# Reading a minibinder's interface with a DUF2642 protein

The target is a DUF2642 domain-containing protein from Bacillales.

Target sequence: MCCFLFGRRLAAKVKALSRQVELLSRQTEHLTERVESLEDQVRTGLIIIPELIEYFGARIGQRVRVGTTFVTLEGVVLATADDGVQLREASGDLVLIPFTNITSVQ

Starting binder sequence: NPHSPRRLLMLTISPDPDDEDIGYVDVIFLEDGEIRAVEYRVSRAEAERIYNEAQEIMKLGHGYVANLPRLLSRYFPDLVLRQ

Every structure and outcome here comes from computed predictions, not from measured binding.

## The binder's strands and the loop near target Asp83

True or false: p.Asp19Asn, p.Ile28Thr and p.Gly63Tyr together would boost the binder's affinity for the target? In the starting binder, Asp19 has no lasting contact, Ile28 rests against target Phe70, and Gly63 grazes target Asp83.

True, predicted affinity goes up. This mutant becomes the template, the best design so far, on which further swaps are made. All three positions keep much the same contacts, while a few vanish elsewhere, including a backbone hydrogen bond between binder Gly61 and target Asp82. The contacts do not explain the gain, and no single swap can take the credit.

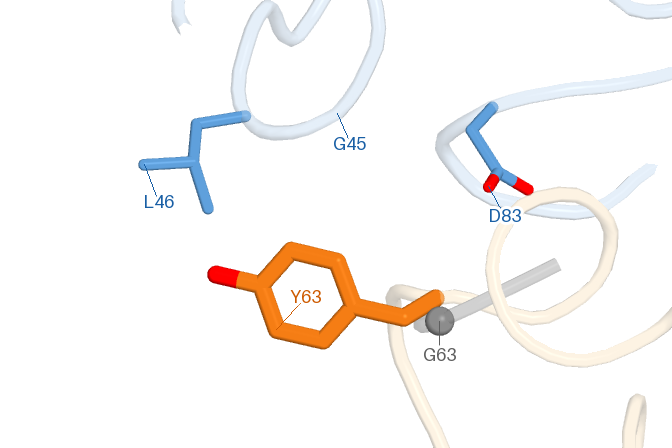
The p.Gly63Tyr swap near target Gly45, Leu46 and Asp83, with the old binder laid onto the new pose (old side chain gray, new orange, target residues blue). Throughout, dashed lines are the polar contacts of just the one model drawn; the discussion ignores those that don't recur across predictions.

Does p.Ile13Val weaken the interaction? Binder Ile13, in strand 1, shares a backbone hydrogen bond with target Leu94.

Yes, it weakens the modelled interaction, and the template stays. Val13 keeps the bond, and binder Leu68 even gains contact with target Leu96. The shorter side chain may fill the space less well, though the contacts show no clear cause.

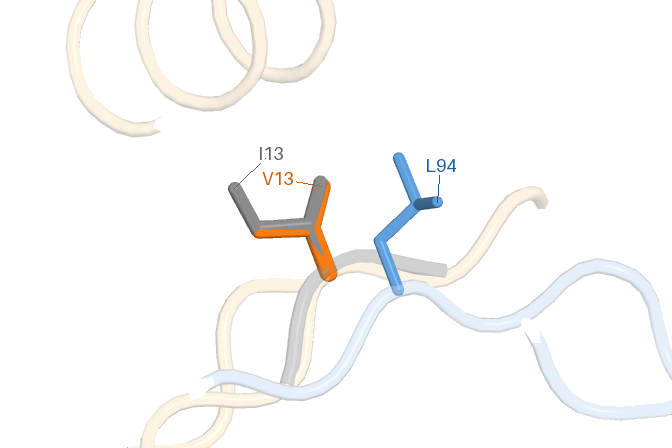
The p.Ile13Val swap beside target Leu94.

Can you tell whether p.Met10Pro, p.Thr12Ile and p.Tyr63Gly together damage the interface? In binder strand 1, Met10 nestles against target Phe70, Val95 and Ile97, and Thr12 meets target Asp93. Binder Tyr63, in a loop, skims target Asp83.

Yes, predicted binding suffers greatly, and the mutant is dropped. It cannot be placed reliably on the target, so its contacts are unknown. Proline is a plausible culprit because it lacks a backbone NH and distorts strands, but its effect is not isolated.

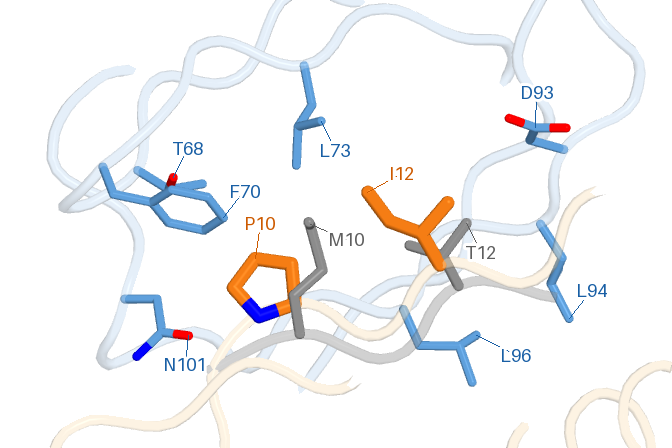
The p.Met10Pro and p.Thr12Ile swaps, with target residues including Phe70, Leu73 and Asp93.

## The binder's helices and their neighbours

Are p.Leu9Thr, p.Ala54Ile and p.Val65Arg tolerated together without loss of affinity? Binder Leu9, in strand 1, touches target Phe70 and Asn101, bonding to the latter through its backbone. Binder Ala54, in helix 1, just reaches target Leu96, while the backbone of binder Val65, in helix 2, bonds to target Asp83.

Yes, predicted affinity is about unchanged, and the template stays. Thr9 loses Phe70, Ile54 settles against Leu96, and both hydrogen bonds survive, probably because they use the binder's backbone. Lost and gained packing may cancel out.

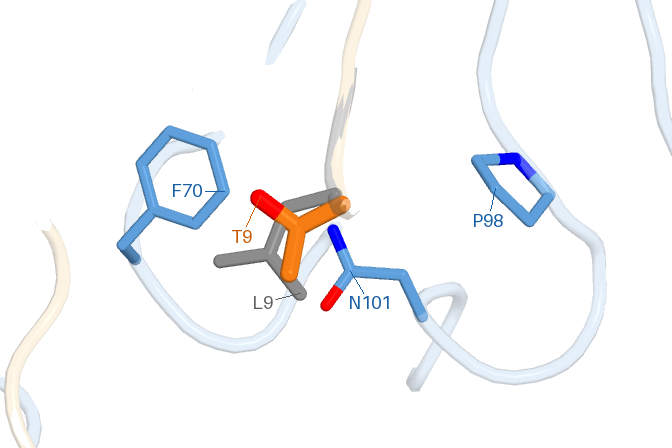
The p.Leu9Thr swap near target Phe70, Pro98 and Asn101, with the old binder laid onto the new pose.

True or false: combining p.Leu11Phe, p.Gln55Lys and p.Met58His would boost affinity? Binder Leu11, in strand 1, lies against target Leu96 and pairs with its backbone. In binder helix 1, Gln55 hydrogen-bonds to target Gln86, and Met58 covers target Ala79, Thr80, Ala81 and Gln86.

False; predicted affinity falls sharply, and the template is kept. No trustworthy bound arrangement emerges. Two rigid rings and a new charge may fit poorly where aliphatic and neutral side chains sat, but the blame cannot be divided.

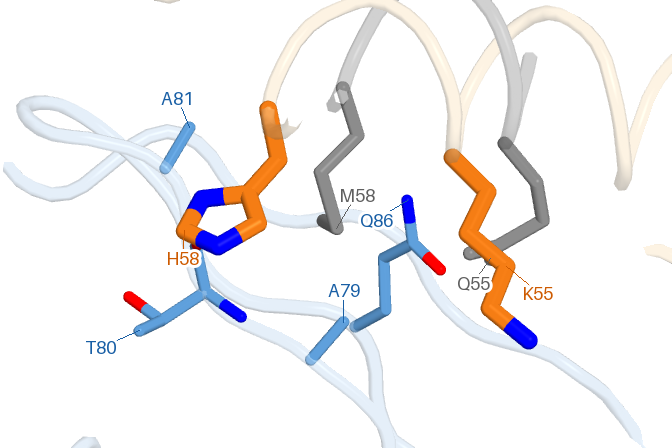
The p.Met58His and p.Gln55Lys swaps by target Ala79, Thr80, Ala81 and Gln86.

Does p.Tyr51Thr weaken the interaction? Binder Tyr51, in helix 1, leans on target Leu94.

No, the computed interaction is essentially unaffected, and the template stays. Thr51 still meets Leu94, and binder Leu68 gains contact with target Leu96. The aromatic ring appears dispensable.

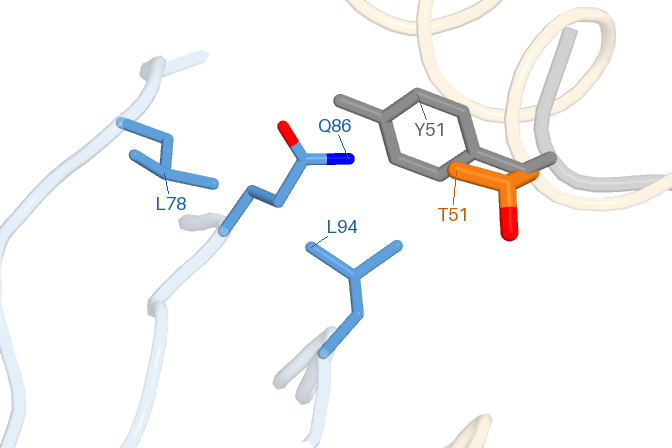
The p.Tyr51Thr swap near target Leu78, Gln86 and Leu94.

Can you tell whether p.Tyr51Glu damages the interface? It replaces the same binder tyrosine lying against target Leu94.

No, it is predicted to benefit binding, and this mutant becomes the template. Glu51 keeps the Leu94 contact and forms a salt bridge with target Arg88. Binder Met10 also reaches target Val71, and binder Leu68 meets target Leu96. Since threonine removes the ring without a gain, the new charge pair is the likelier explanation.

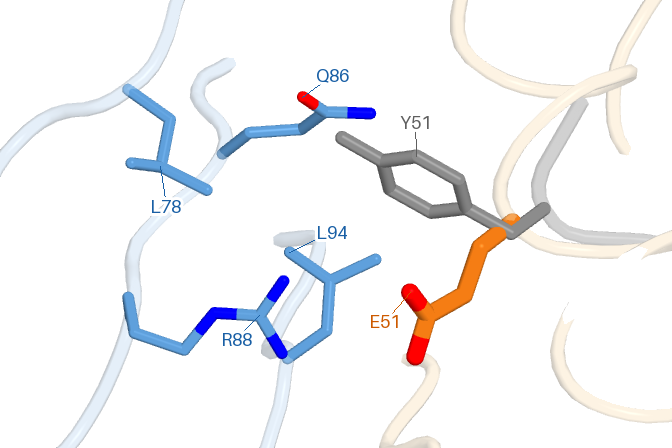
The p.Tyr51Glu swap with target Leu78, Gln86, Arg88 and Leu94.

Is p.Met58Val tolerated without loss of affinity? Binder Met58 spans target Ala79, Thr80, Ala81 and Gln86.

Yes, expected affinity stays about level, and the template keeps methionine. Val58 holds only the two alanines, suggesting that a smaller hydrophobic contact with this patch is enough.

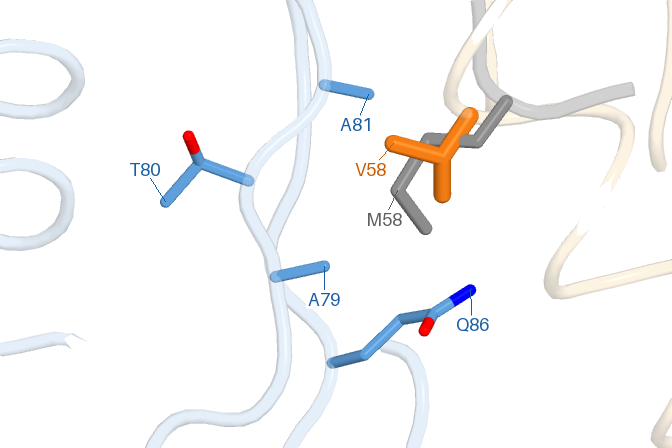
The p.Met58Val swap by target Ala79, Thr80, Ala81 and Gln86.

True or false: p.Gly61Ala, p.Tyr63Phe and p.Leu68Ser together would boost affinity? In the template's loop, Gly61 brushes target Asp82, while Tyr63 now lies against target Ala81 and Leu96 and bonds through its backbone to target Asp83. Binder Leu68, in helix 2, also contacts Leu96.

False; predicted affinity drops steeply, and none of the swaps is kept. The placement is too uncertain to give contacts. Alanine may restrict the loop, or serine may undermine hydrophobic packing, but neither effect is separated from the loss of the tyrosine hydroxyl.

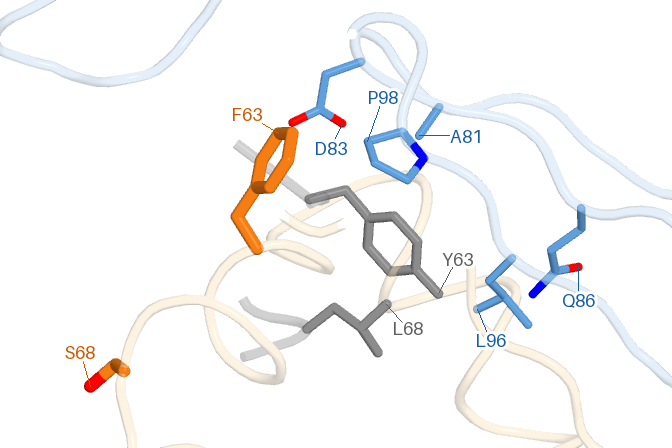
The p.Tyr63Phe and p.Leu68Ser swaps near target Ala81, Asp83 and Leu96, with the mutant laid onto the template's pose.

## Along binder strand 1 and helix 1

Does p.Thr12Arg weaken the interaction? Binder Thr12 sits against target Asp93.

No, the modelled interaction tightens, and this mutant becomes the template. Arg12 forms salt bridges with target Glu89 and Asp93 while lying along Asp93 and target Val95. Its positive tip probably suits the acidic pair, with its long stem adding nonpolar contact.

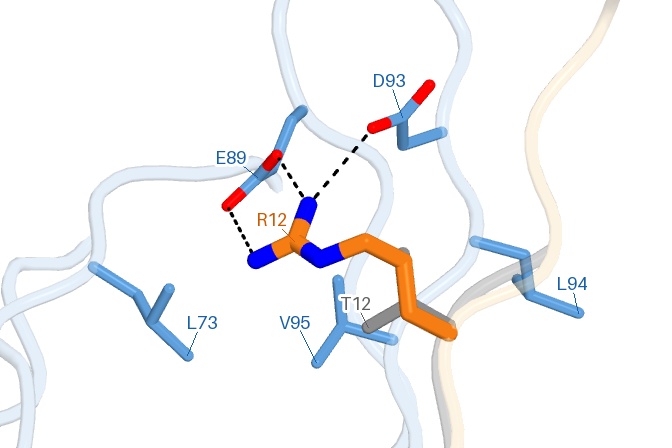
The p.Thr12Arg swap, with target residues including Glu89, Asp93 and Val95.

Can you tell whether p.Pro15Arg damages the interface? Binder Pro15, further along strand 1, makes only glancing contact with target Ser91, Gly92 and Asp93.

No, binding is predicted to hold, and the template stays. Arg15 merely grazes Asp93 and forms no salt bridge. Being near an acid seems insufficient without suitable geometry.

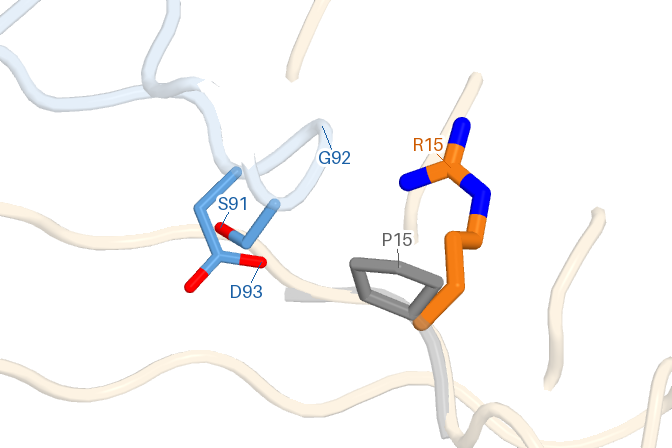
The p.Pro15Arg swap near target Ser91, Gly92 and Asp93.

Is p.Gln55Val tolerated without loss of affinity? In this template, binder Gln55 only skims target Ala79 and Gln86.

Yes, computed affinity is about the same, and the swap is not carried forward. Val55 retains a faint contact with Gln86, so this position probably contributes little in this setting.

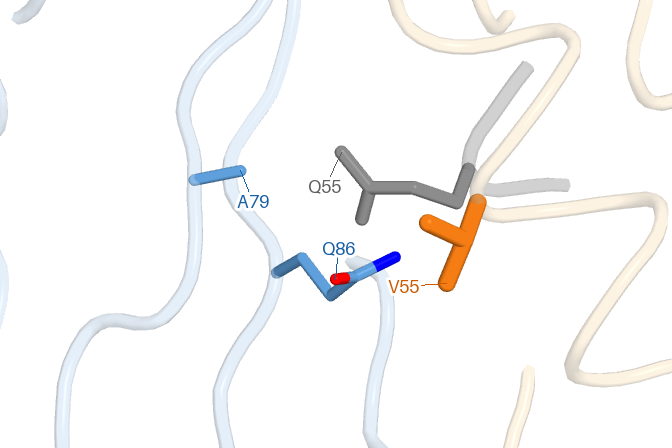
The p.Gln55Val swap beside target Ala79 and Gln86.

True or false: p.Leu8Val would boost affinity? Binder Leu8, in strand 1, just reaches target Pro98.

False; predicted affinity stays level, and the template stands. Val8 makes a similarly marginal contact, so there is probably little to gain or lose by shortening this side chain.

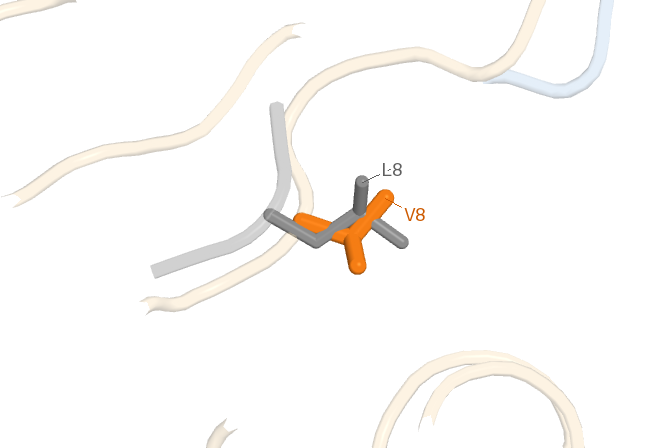
The p.Leu8Val swap, with no target residue close enough to be drawn.

## Around target Leu96

Does p.Leu68Val weaken the interaction? Binder Leu68 presses against target Leu96 from helix 2.

No, the predicted interaction is essentially unaffected, and leucine stays in the template. Val68 hardly reaches Leu96, which suggests that close packing from this position is not essential.

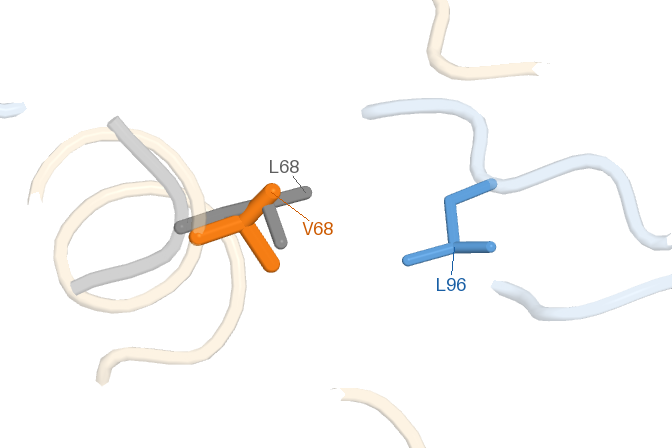
The p.Leu68Val swap beside target Leu96.

Can you tell whether p.Leu68Met damages the interface? It replaces the same binder leucine touching target Leu96.

No, binding is expected to hold, and the template is unchanged. Met68 maintains the contact, although binder His62 loses touch with target Leu46. Position 68 appears to accept hydrophobic side chains of several shapes.

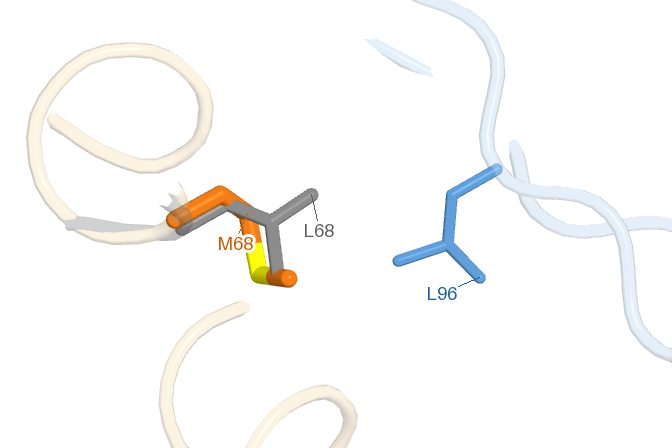
The p.Leu68Met swap beside target Leu96.

Are p.Leu11Phe, p.Ile13Tyr and p.Met58Thr tolerated together without loss of affinity? Binder Leu11 and Ile13 rest against target Leu96 and Leu94 respectively, each pairing with its partner's backbone. Binder Met58 covers target Ala79, Thr80, Ala81 and Gln86.

No, predicted affinity falls, and the template stays. Both backbone bonds persist and Phe11 still meets Leu96, but Tyr13 loses its packing against Leu94, and Thr58 holds only Ala79 and Thr80. Elsewhere, binder Arg12 no longer lies closely along target Asp93, while binder Tyr64 gains target Val85. Poorer hydrophobic fit at binder positions 13 and 58 is a plausible cause, though no swap is isolated.

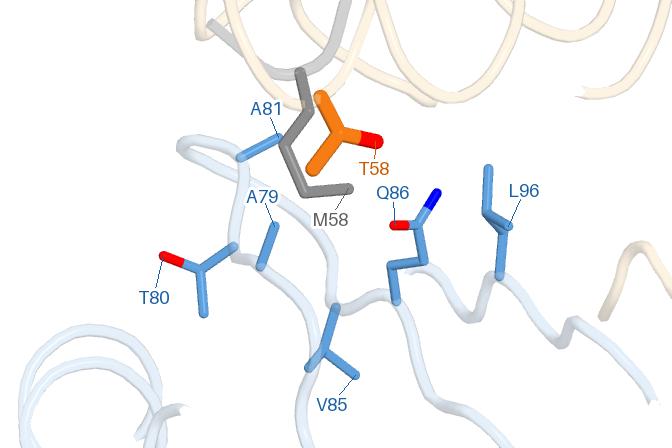
The p.Met58Thr swap, with target residues including Ala79, Thr80, Ala81 and Gln86.

## The interface as a whole

The best design carries p.Thr12Arg, p.Asp19Asn, p.Ile28Thr, p.Tyr51Glu and p.Gly63Tyr. It is predicted to bind far better than the starting design, with a confidently modelled interface.

Final binder sequence: NPHSPRRLLMLRISPDPDNEDIGYVDVTFLEDGEIRAVEYRVSRAEAERIENEAQEIMKLGHYYVANLPRLLSRYFPDLVLRQ

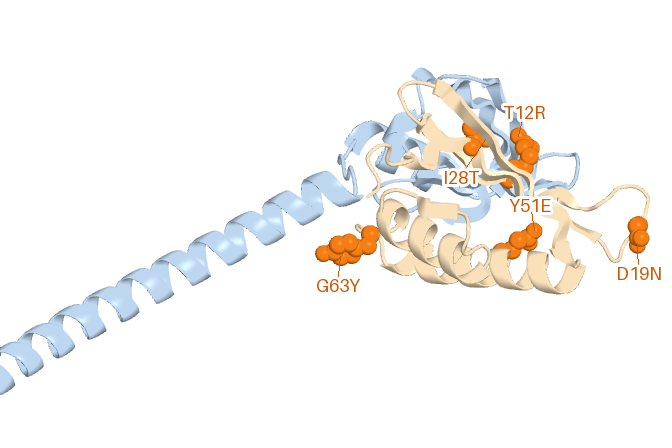
The whole final complex, with the target pale blue, the binder pale orange and side chains that differ from the start as orange spheres.

The predictions favor a binder strand that pairs with the backbone of target Leu94 and Leu96, using aliphatic residues such as Ile13 and Leu11. Binder Met10 covers target Phe70, Val95 and Ile97, and binder Leu9, Thr28 and Ile35 also gather around Phe70. Further hydrogen bonds link binder Leu9 to target Asn101, binder Ser14 to target Asp93, and the backbone of binder Tyr64 and Val65 to target Asp83.

The gains traceable to single swaps come with matched charges: binder Arg12 facing target Glu89 and Asp93, and binder Glu51 facing target Arg88. Hydrophobic side chains suit binder position 58, over target Ala79 and Ala81, and position 68, near target Leu96, with some freedom in size. Binder positions 8, 15 and 55 each accept the single swap tried, without benefit.

The predictions argue against shortening binder Ile13 to valine. Less certainly, because these swaps come in groups, they also discourage proline at binder position 10, aromatic rings at 11 and 13, lysine at 55, polar residues at 58 or 68, and replacing Gly61 or Tyr63 in the loop.